# Reshaping a nanobody against an ArsR-family regulator

The starting design was a nanobody whose loops were rich in phenylalanine and leucine, and modelling could not seat it reliably on its target. That target was an ArsR-family transcriptional regulator from Actinomycetes, possibly a single domain of it.

Target sequence: MANYQDGLDAVTSALAQSTRRQILDRLCTGTATSSDLSELTGVGLPTIAKHIATLTAAGLISARKSGRVVTHRIRLAGFDELQAWIATRRSFWDNQLDALERHLEDR

Starting nanobody: EVQLQASGGGLVQAGGSLRLSCAASRSIFFFLRMGWYRQAPGKQRELVASILLFGLKLYPDSVKGRFAISRDNAENTVYLQMNSLKPEDTAVYYCNTIDFRGREFWGQGTQVTVSS

Modelled complex:
């Protein structure tokens, strides 16, 4: 319960900032270094490091070290909890609205 | 799971414009990427536009400035506006999507023919 809620809070908080969303979109096309992401977003490396830490802590990206080079990649499994939460709510509301609609029409 | 239907192709003169549509059969919340590819006879399929989960748009140099991709989530539809068309743009155009689990889905193509 608390662990599930904490994970969802971390993911939604990580997605609430436009630079982090831009980073995620870039990583959908392949891996990138912090320097690549700094160039893409126009923000400095210290700020990129904070964004990377936030995304990593939320489980949305991971890092790979090859020699001295660290590359970041999107972690698709990190989105599973959010996707499931949304899908459950959509299915529930669709069913409730269909039932209410049938009830009102039968009146 | 999702089915894609591309439409809007046709015959157009060089310098003209066309707008392609790609309708998805299901409501989409999260697609990592939706894109347009083209394939001319005897050539390999190539990407001509993509739009990513949070709106980043990518184009190869061959179409940059002439083609524009857009997405209408309410209609589950992706568009490709093609301007300043050249005979070299003649191809079958396909849309595809990559879902949240990384699975790739392709639509049937629509023929675009640009005459000189």
């Amino acid at each position: 319960m608390a662990n599930y809620q904490d994970g969802l809070d971390a993911v939604t908080s990580a997605l609430a900032q436009s630079t982090r969303r831009q980073i995620l979109d870039r990583l959908c096309t392949g891996t990138a270094t912090s320097s690549d992401l700094s160039e893409l977003t126009g923000v400095g490396l210290p700020t990129i490091a904070k964004h990377i830490a936030t995304l990593t802590a939320a489980g949305l990206i991971s890092a790979r070290k090859s020699g001295r080079v660290v590359t970041h990649r999107i972690r698709l499994a990190g989105f599973d909890e959010l996707q499931a939460w949304i899908a459950t709510r959509r299915s529930f509301w669709d069913n409730q609205l269909d039932a209410l609609e049938r009830h009102l029409e039968d009146r | 799971e999702v089915q894609l239907q591309a439409s809007g192709g046709g015959l157009v003169q060089a310098g003209g414009s066309l707008r392609l549509s790609c309708a998805a059969s299901r409501s989409i919340f999260f697609f990592l990427r939706m894109g347009w590819y083209r394939q001319a006879p005897g050539k390999q399929r190539e990407l001509v536009a993509s739009i990513l989960l949070f709106g980043l748009k990518l184009y190869p140099d061959s179409v940059k400035g002439r083609f524009a991709i857009s997405r209408d989530n309410a209609e589950n539809t992706v568009y490709l506006q093609m301007n300043s068309l050249k005979p070299e743009d003649t191809a079958v155009y396909y849309c595809n999507t990559i879902d949240f689990r990384g699975r790739e889905f392709w639509g049937q193509g629509t023929q675009v023919t640009v005459s000189s």

The structures and their effects on binding were all computed, and none has been checked by experiment. Residues are numbered sequentially along each chain, without an antibody numbering scheme. Every replacement was made in the binder, and each candidate was built from and compared with the best design so far, which we will call the reference.

## The binder's three loops

We began in CDR2 with Phe54Leu. With the starting design unplaced, Phe54 had no known partners. Predicted affinity was lower, and the candidate also lacked a dependable pose. Leucine is hydrophobic but has no flat ring, so size or shape may have mattered.

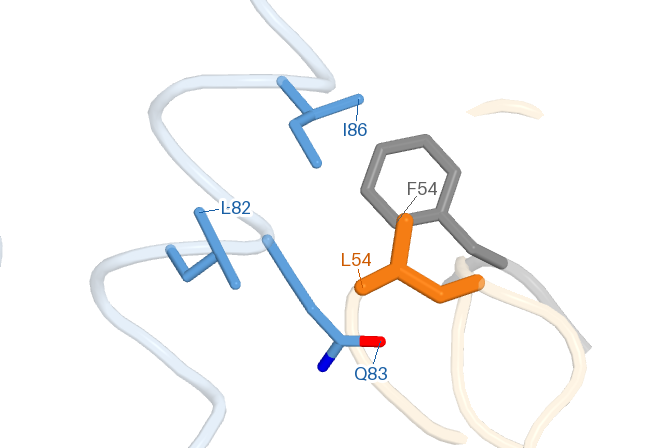
Phe54Leu near target Leu82, Gln83 and Ile86, with the old binder laid onto the new pose, the old side chain gray, the new one orange and target residues blue. Dashes in these pictures mark polar contacts in a single prediction; the text counts only contacts that most of the models share.

Leu52His put a polar ring in place of another CDR2 residue with no assignable contacts. This replacement was expected to hurt binding. The placement stayed uncertain, leaving only the tentative inference that the position preferred a nonpolar chain.

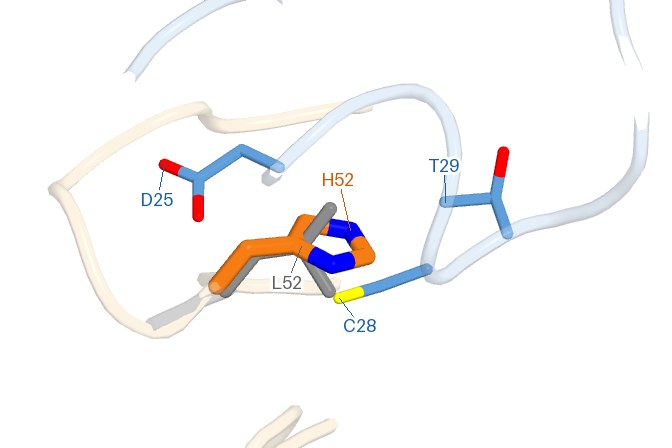
Leu52His, shown with target Asp25, Cys28 and Thr29.

Phe30Leu + Leu32Val + Phe54Asp + Leu56Ser changed CDR1 and CDR2 together, again at residues whose partners were unknown. The candidate came out behind in the prediction. No clear pose emerged; the combined loss of hydrophobic surface was a possible cause.

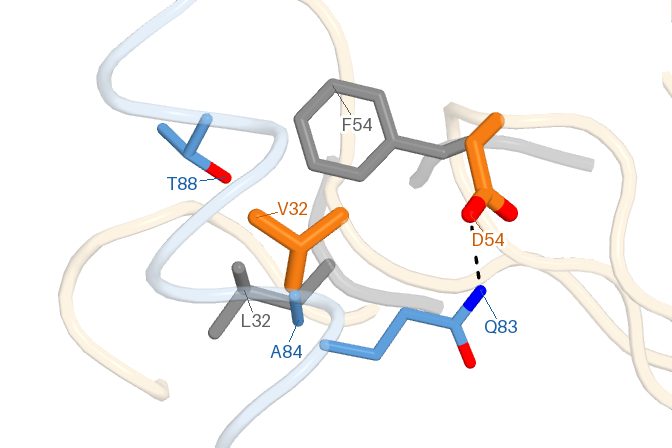
Phe54Asp and Leu32Val in superposed binders, with target Gln83, Ala84 and Thr88.

Next came Phe29Leu + Phe30Tyr + Leu32Tyr + Phe54Ser, which redistributed the aromatic rings of those same unplaced loops. Predicted affinity decreased. The binder still had no settled position, so contacts could not tell us which replacement was responsible.

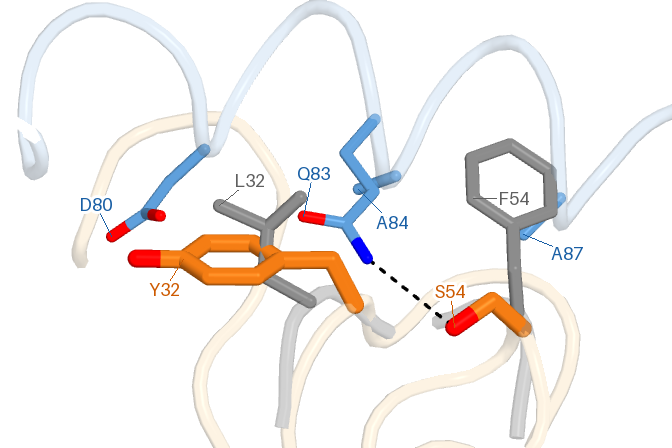
Phe54Ser and Leu32Tyr in superposed binders, with target Asp80, Gln83, Ala84 and Ala87.

Phe30Lys + Leu52Val + Phe54Tyr + Arg101Ser reached into all three loops, adding a positive charge to CDR1 and removing one from CDR3. None of the old residues had established contacts. The combination was expected to hurt, and its own uncertain pose offered no explanation.

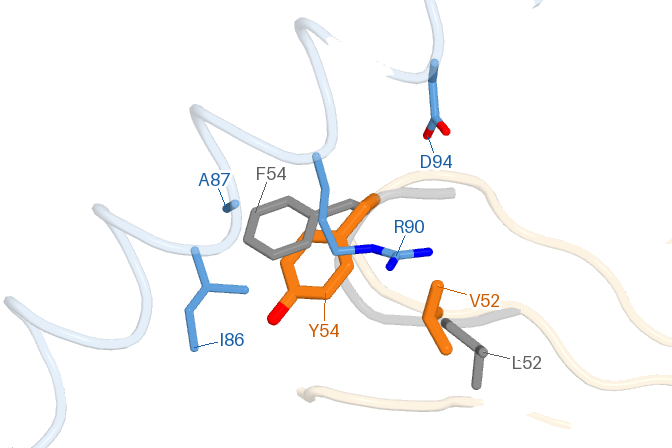
Phe54Tyr and Leu52Val in superposed binders, with target Ile86, Ala87, Arg90 and Asp94.

Leu53Asn exchanged a CDR2 leucine, its partners likewise unknown, for an amide of similar size. Predicted affinity was lower here too. No trustworthy contacts appeared, although the similar size suggested that polarity was the difficulty.

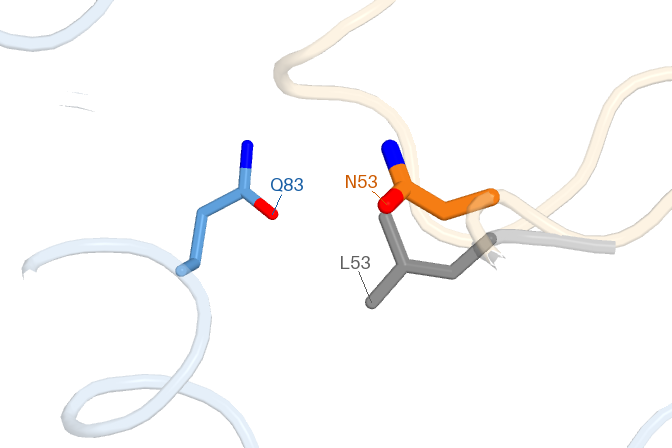
Leu53Asn in superposed binders, with target Gln83.

Leu32Asn + Phe100Tyr added polar groups to CDR1 and CDR3, at residues with no defined contacts. Predicted affinity was essentially unchanged, and the starting design remained the reference. With neither design reliably placed, the tie said little about what these positions needed.

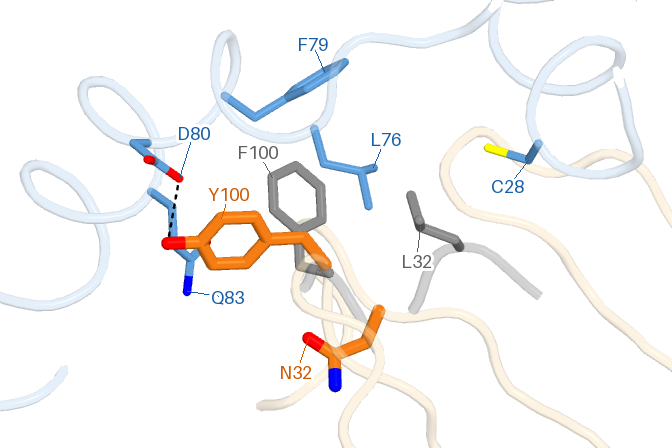
Phe100Tyr and Leu32Asn, with target Cys28, Leu76, Phe79, Asp80 and Gln83.

We then returned to position 52, still without known partners, for Leu52Met. Predicted affinity was higher, and this candidate became the reference. It had a credible pose, in which Met52 lay against Asp25 and Thr29 on a target helix. Methionine is nonpolar like leucine but longer and unbranched, so it may have followed that surface more easily than either leucine or the stiff, polar histidine ring.

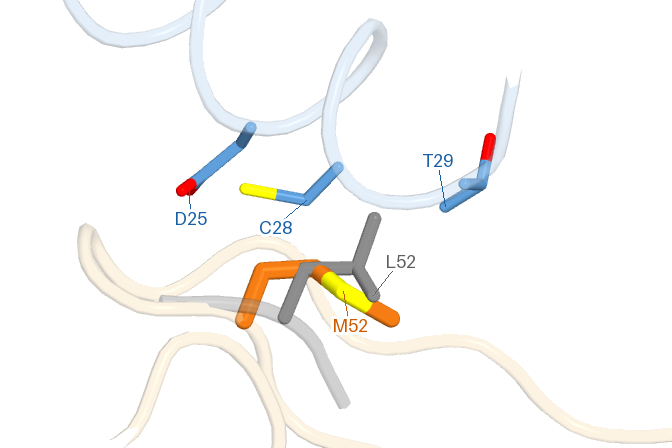
Leu52Met, shown with target Asp25, Cys28 and Thr29.

## CDR2 and CDR3 at the target's helices

Leu56Met + Gly102Met addressed both loops. Leu56 had rested against target Asp25 and made a backbone hydrogen bond to it, while Gly102 in CDR3 had only grazed target Leu76. Predicted affinity increased greatly, and both replacements were carried forward.

Met56 kept the Asp25 interactions and also reached target Arg26, whose long side chain offers a stretch of carbon to lie against. Met102 settled onto Leu76, as did the binder's unchanged Phe100. Both loops seemed to have gained useful packing, though this candidate could not divide the credit.

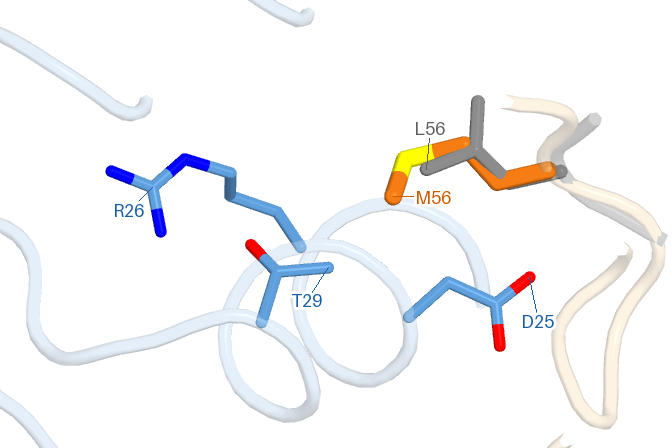
Leu56Met, shown with target Asp25, Arg26 and Thr29.

Met56Ala cut back the side chain that spanned target Asp25 and Arg26. The candidate came out far behind in the prediction. Ala56 retained the hydrogen bond and the contact with Asp25, but no longer reached Arg26. The backbone interaction was evidently not enough, and side-chain reach probably mattered. This favored methionine over alanine, without isolating its advantage over the original leucine.

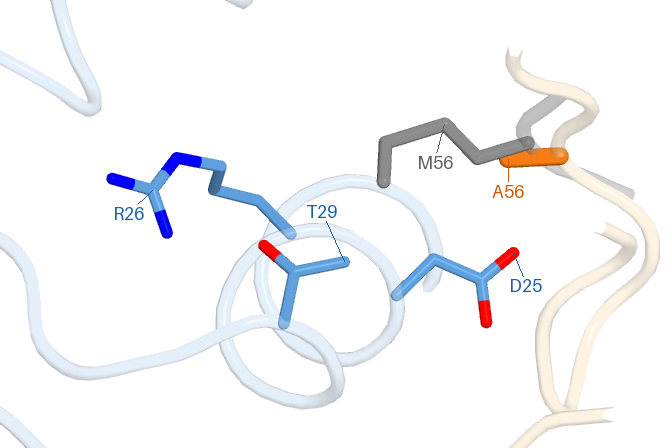
Met56Ala, shown with target Asp25, Arg26 and Thr29.

Phe54Val + Phe100Leu replaced two rings with smaller aliphatic groups. Phe54 had nestled among target Leu15, Arg21, Leu24 and Asp25, with a backbone hydrogen bond to Asp25, and Phe100 had covered target Leu76, Phe79 and Gln83. Predicted affinity was much lower. The binder could no longer be placed with confidence, suggesting that at least one ring served as an anchor.

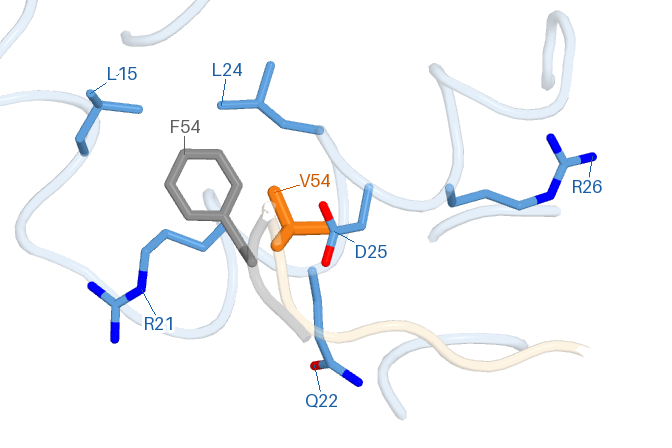
Phe54Val laid onto the reference pose, with target Leu15, Arg21, Gln22, Leu24, Asp25 and Arg26.

## CDR1 and its neighbors across the interface

In Leu32Val + Met56Arg + Leu58Thr + Phe100Tyr, every replacement fell on a contacting residue. Leu32 had touched target Cys28 and Leu76, Met56 Asp25 and Arg26, Leu58 Thr29, and Phe100 the patch around Phe79. The set was expected to hurt considerably. The pose became unreliable, so the cause was uncertain. Arg56 could have paired with target Asp25, but it might also have been repelled by target Arg26.

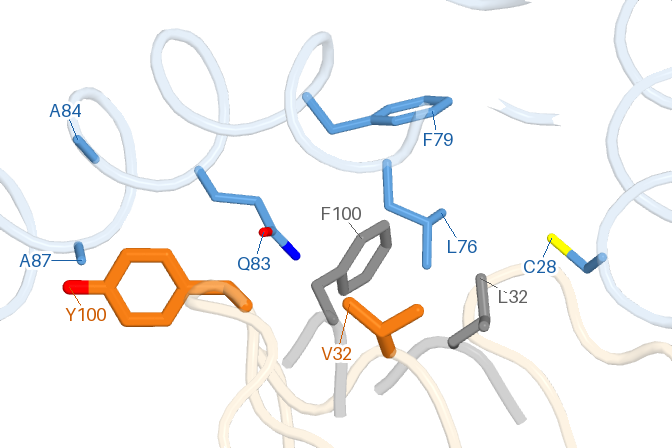
Phe100Tyr and Leu32Val, with target Cys28, Leu76, Phe79, Gln83, Ala84 and Ala87.

Phe29Leu + Leu32Ile + Leu53Met + Leu58Ile kept all four positions hydrophobic while changing their shapes. The binder's Phe29 had leaned on target Ile86, Leu32 on Cys28 and Leu76, and Leu58 on Thr29, while Leu53 had made a backbone hydrogen bond to Asp25. This candidate came out ahead in the prediction and became the reference, with all four replacements.

Met53 kept the hydrogen bond and added packing against target Phe79. Elsewhere, contact thinned. Ile32 held only Leu76, Leu29 merely brushed target Gln83 and Arg90, and Ile58 skimmed Thr29. The binder's Phe30 also left target Ile86 and Ala87. A better fit near Phe79 may have outweighed those losses, but the contacts alone did not account for the gain.

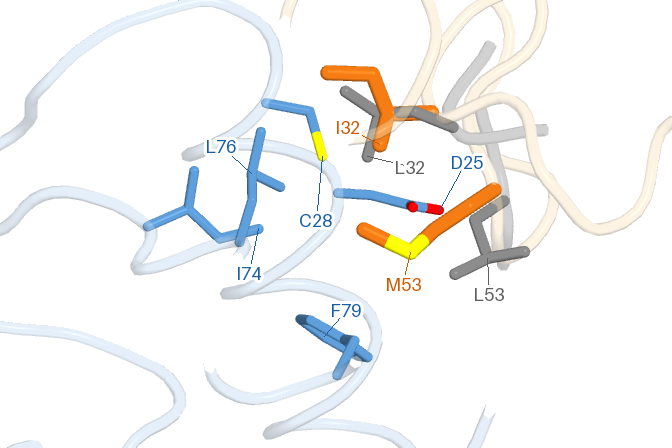
Leu53Met and Leu32Ile, with target Asp25, Cys28, Ile74, Leu76 and Phe79.

Ile32Leu + Met53Leu + Met56Leu + Phe100Leu restored three original leucines and introduced another. Ile32 had contacted target Leu76, Met53 Asp25 and Phe79, Met56 Asp25 and Arg26, and Phe100 Leu76, Phe79 and Gln83. Predicted affinity decreased sharply.

Leu56 lost Arg26, and Leu100 made only glancing contact with the patch its predecessor had covered. These were the likeliest costs, and they came despite Leu32 regaining target Cys28 and the binder's Phe30 picking up target Leu82 and Ile86. Leu53 kept both the hydrogen bond and Phe79, so that contact did not require methionine.

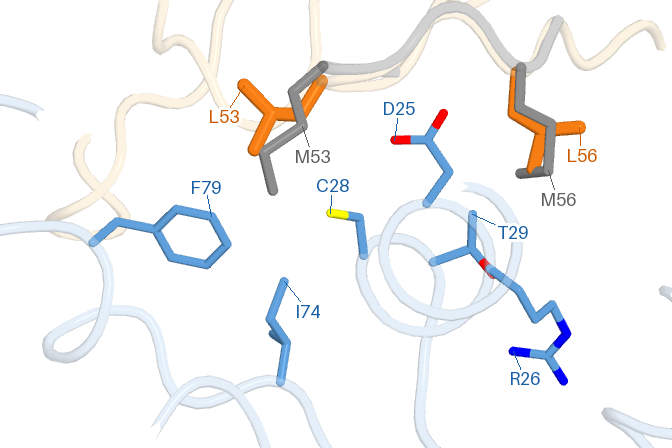
Met53Leu and Met56Leu, with target Asp25, Arg26, Cys28, Thr29, Ile74 and Phe79.

Ile32Val + Phe54Tyr + Gly55Arg + Asp99Gly touched every loop. Ile32 had sat on target Leu76, and Phe54 among Leu15, Arg21, Leu24, Asp25 and now Phe79. Phe54 and Gly55 both made backbone hydrogen bonds to Asp25, whereas Asp99 had no lasting contact. Predicted affinity was far lower, and no dependable pose remained. A hydroxyl in a largely nonpolar site, or a bulky side chain in place of glycine, could each have disturbed CDR2.

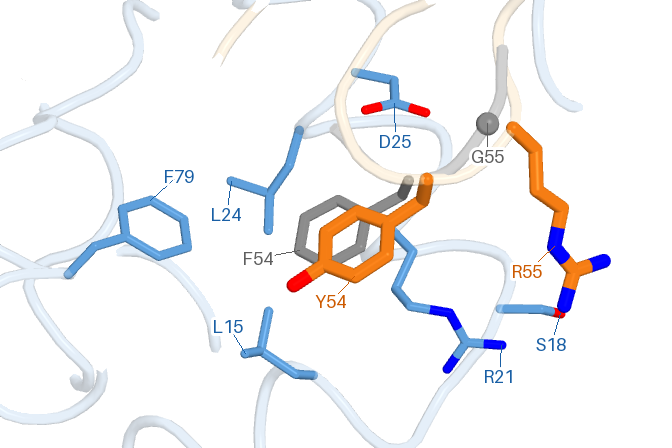
Phe54Tyr and Gly55Arg laid onto the reference pose, with target Leu15, Ser18, Arg21, Leu24, Asp25 and Phe79.

Phe30Gly + Met52Tyr + Met53Ile + Met102Gly removed two side chains and reshaped two others. Phe30 had rested on target Gln83, Met52 on Asp25 and Thr29, and Met102 on Leu76; Met53 had bonded to Asp25 and contacted Phe79. The candidate finished well behind in the prediction.

Tyr52 added target Cys28, but Ile53 lost both its hydrogen bond and Phe79, perhaps because branching next to the backbone suited the loop poorly. Gly30 hardly reached Gln83. Gly102 had no stable contact, and Phe100 came away from Leu76 too. That reversed what we saw when Met102 arrived, hinting that it helped position the ring.

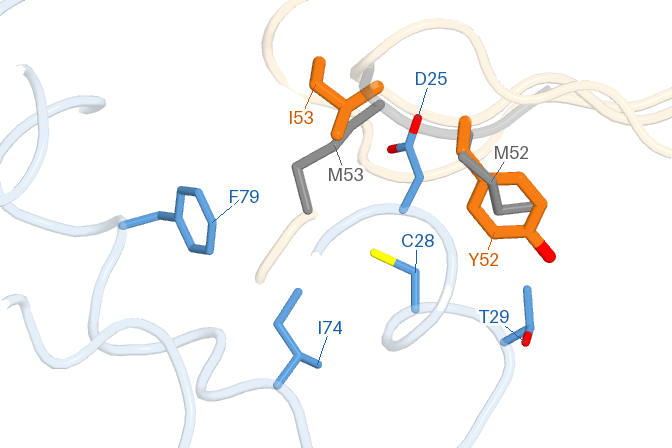
Met52Tyr and Met53Ile, with target Asp25, Cys28, Thr29, Ile74 and Phe79.

Met34Thr altered a CDR1 residue that made no consistent contact with the target. Predicted affinity held about level, and the reference kept Met34. Threonine did not engage the target either, which probably explained the indifference.

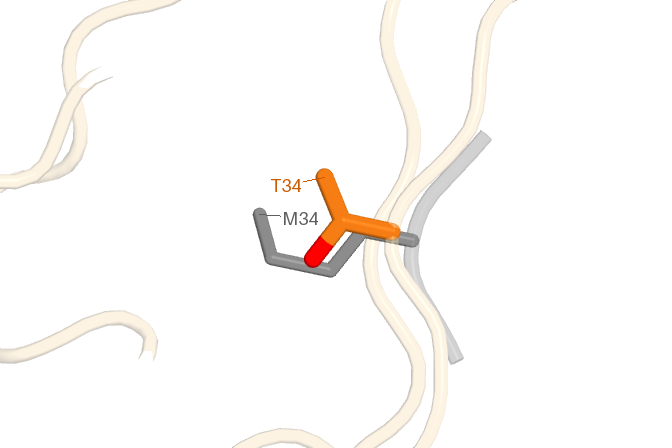
Met34Thr, with no target residue close enough to be drawn.

Leu29His + Phe30Tyr made CDR1 more polar where Leu29 had brushed target Gln83 and Arg90 and Phe30 had lain against Gln83. The pair was expected to hurt binding. His29 only grazed Gln83, and Tyr30 lightly touched Gln83 and Ala87. Firm packing seemed to have been surrendered without a new hydrogen bond in return.

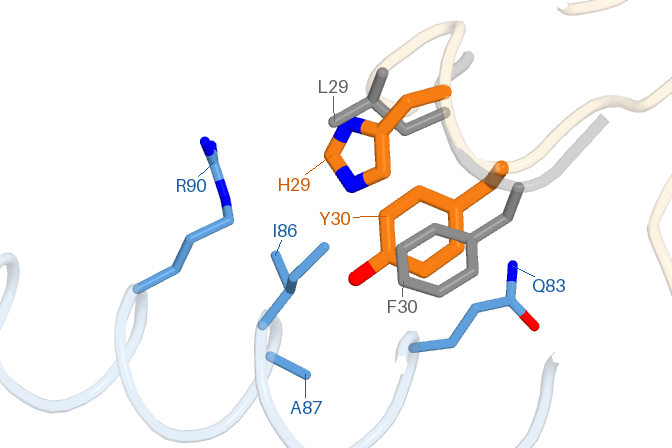
Phe30Tyr and Leu29His, with target Gln83, Ile86, Ala87 and Arg90.

## The site beside target Leu15 and Leu24

Phe54His changed only the ring that sat among target Leu15, Arg21, Leu24, Asp25 and Phe79, at a residue whose backbone bonded to Asp25. Predicted affinity decreased steeply, and the binder lost its defined placement. Histidine is aromatic, but smaller and more polar. Together with the earlier leucine result, this suggested that the position needed a ring that was both large and nonpolar.

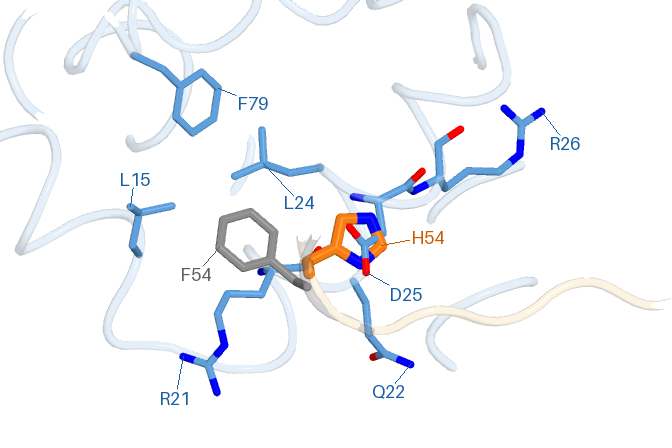
Phe54His laid onto the reference pose, with target Leu15, Arg21, Gln22, Leu24, Asp25, Arg26 and Phe79.

## The interface as a whole

The best design carried Phe29Leu + Leu32Ile + Leu52Met + Leu53Met + Leu56Met + Leu58Ile + Gly102Met. Its predicted affinity was far higher than that of the start, although its interface was modelled with only moderate confidence.

Final nanobody: EVQLQASGGGLVQAGGSLRLSCAASRSILFFIRMGWYRQAPGKQRELVASIMMFGMKIYPDSVKGRFAISRDNAENTVYLQMNSLKPEDTAVYYCNTIDFRMREFWGQGTQVTVSS

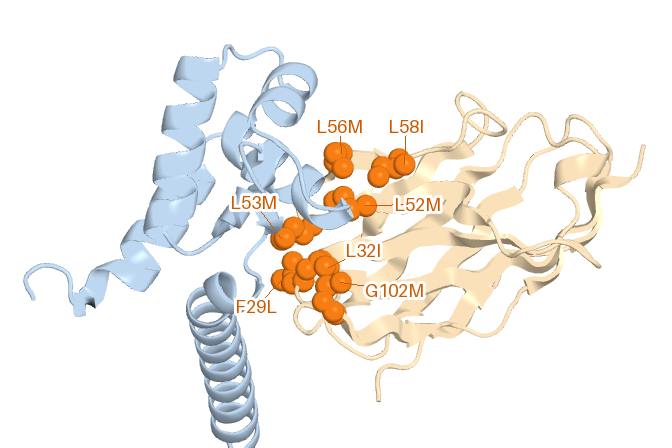
The whole final complex, with the target pale blue, the binder pale orange and the side chains that differ from the start as orange spheres.

The predictions favored a CDR2 wrapped around target Asp25, holding it through backbone hydrogen bonds from binder positions 53 to 56 while nonpolar side chains spread over the surroundings. They favored phenylalanine at 54, against target Leu15, Arg21, Leu24 and Phe79. They also favored long, flexible methionines at 52, beside target Thr29, and at 56, reaching target Arg26. Methionine or leucine at 53 could meet target Phe79, and glycine was the safer choice at 55.

On the neighboring patch of target Leu76, Phe79 and Gln83, the predictions favored Phe100 and Met102, supported by Ile32 and Phe30, although that evidence came from combined replacements. They argued against shrinking the side chains at 54, 56, 100 or 102, and against adding polarity to the packing residues of CDR2. Even around the charged Asp25 and Arg26, the modelled target favored backbone hydrogen bonds surrounded by well-fitted hydrophobic side chains.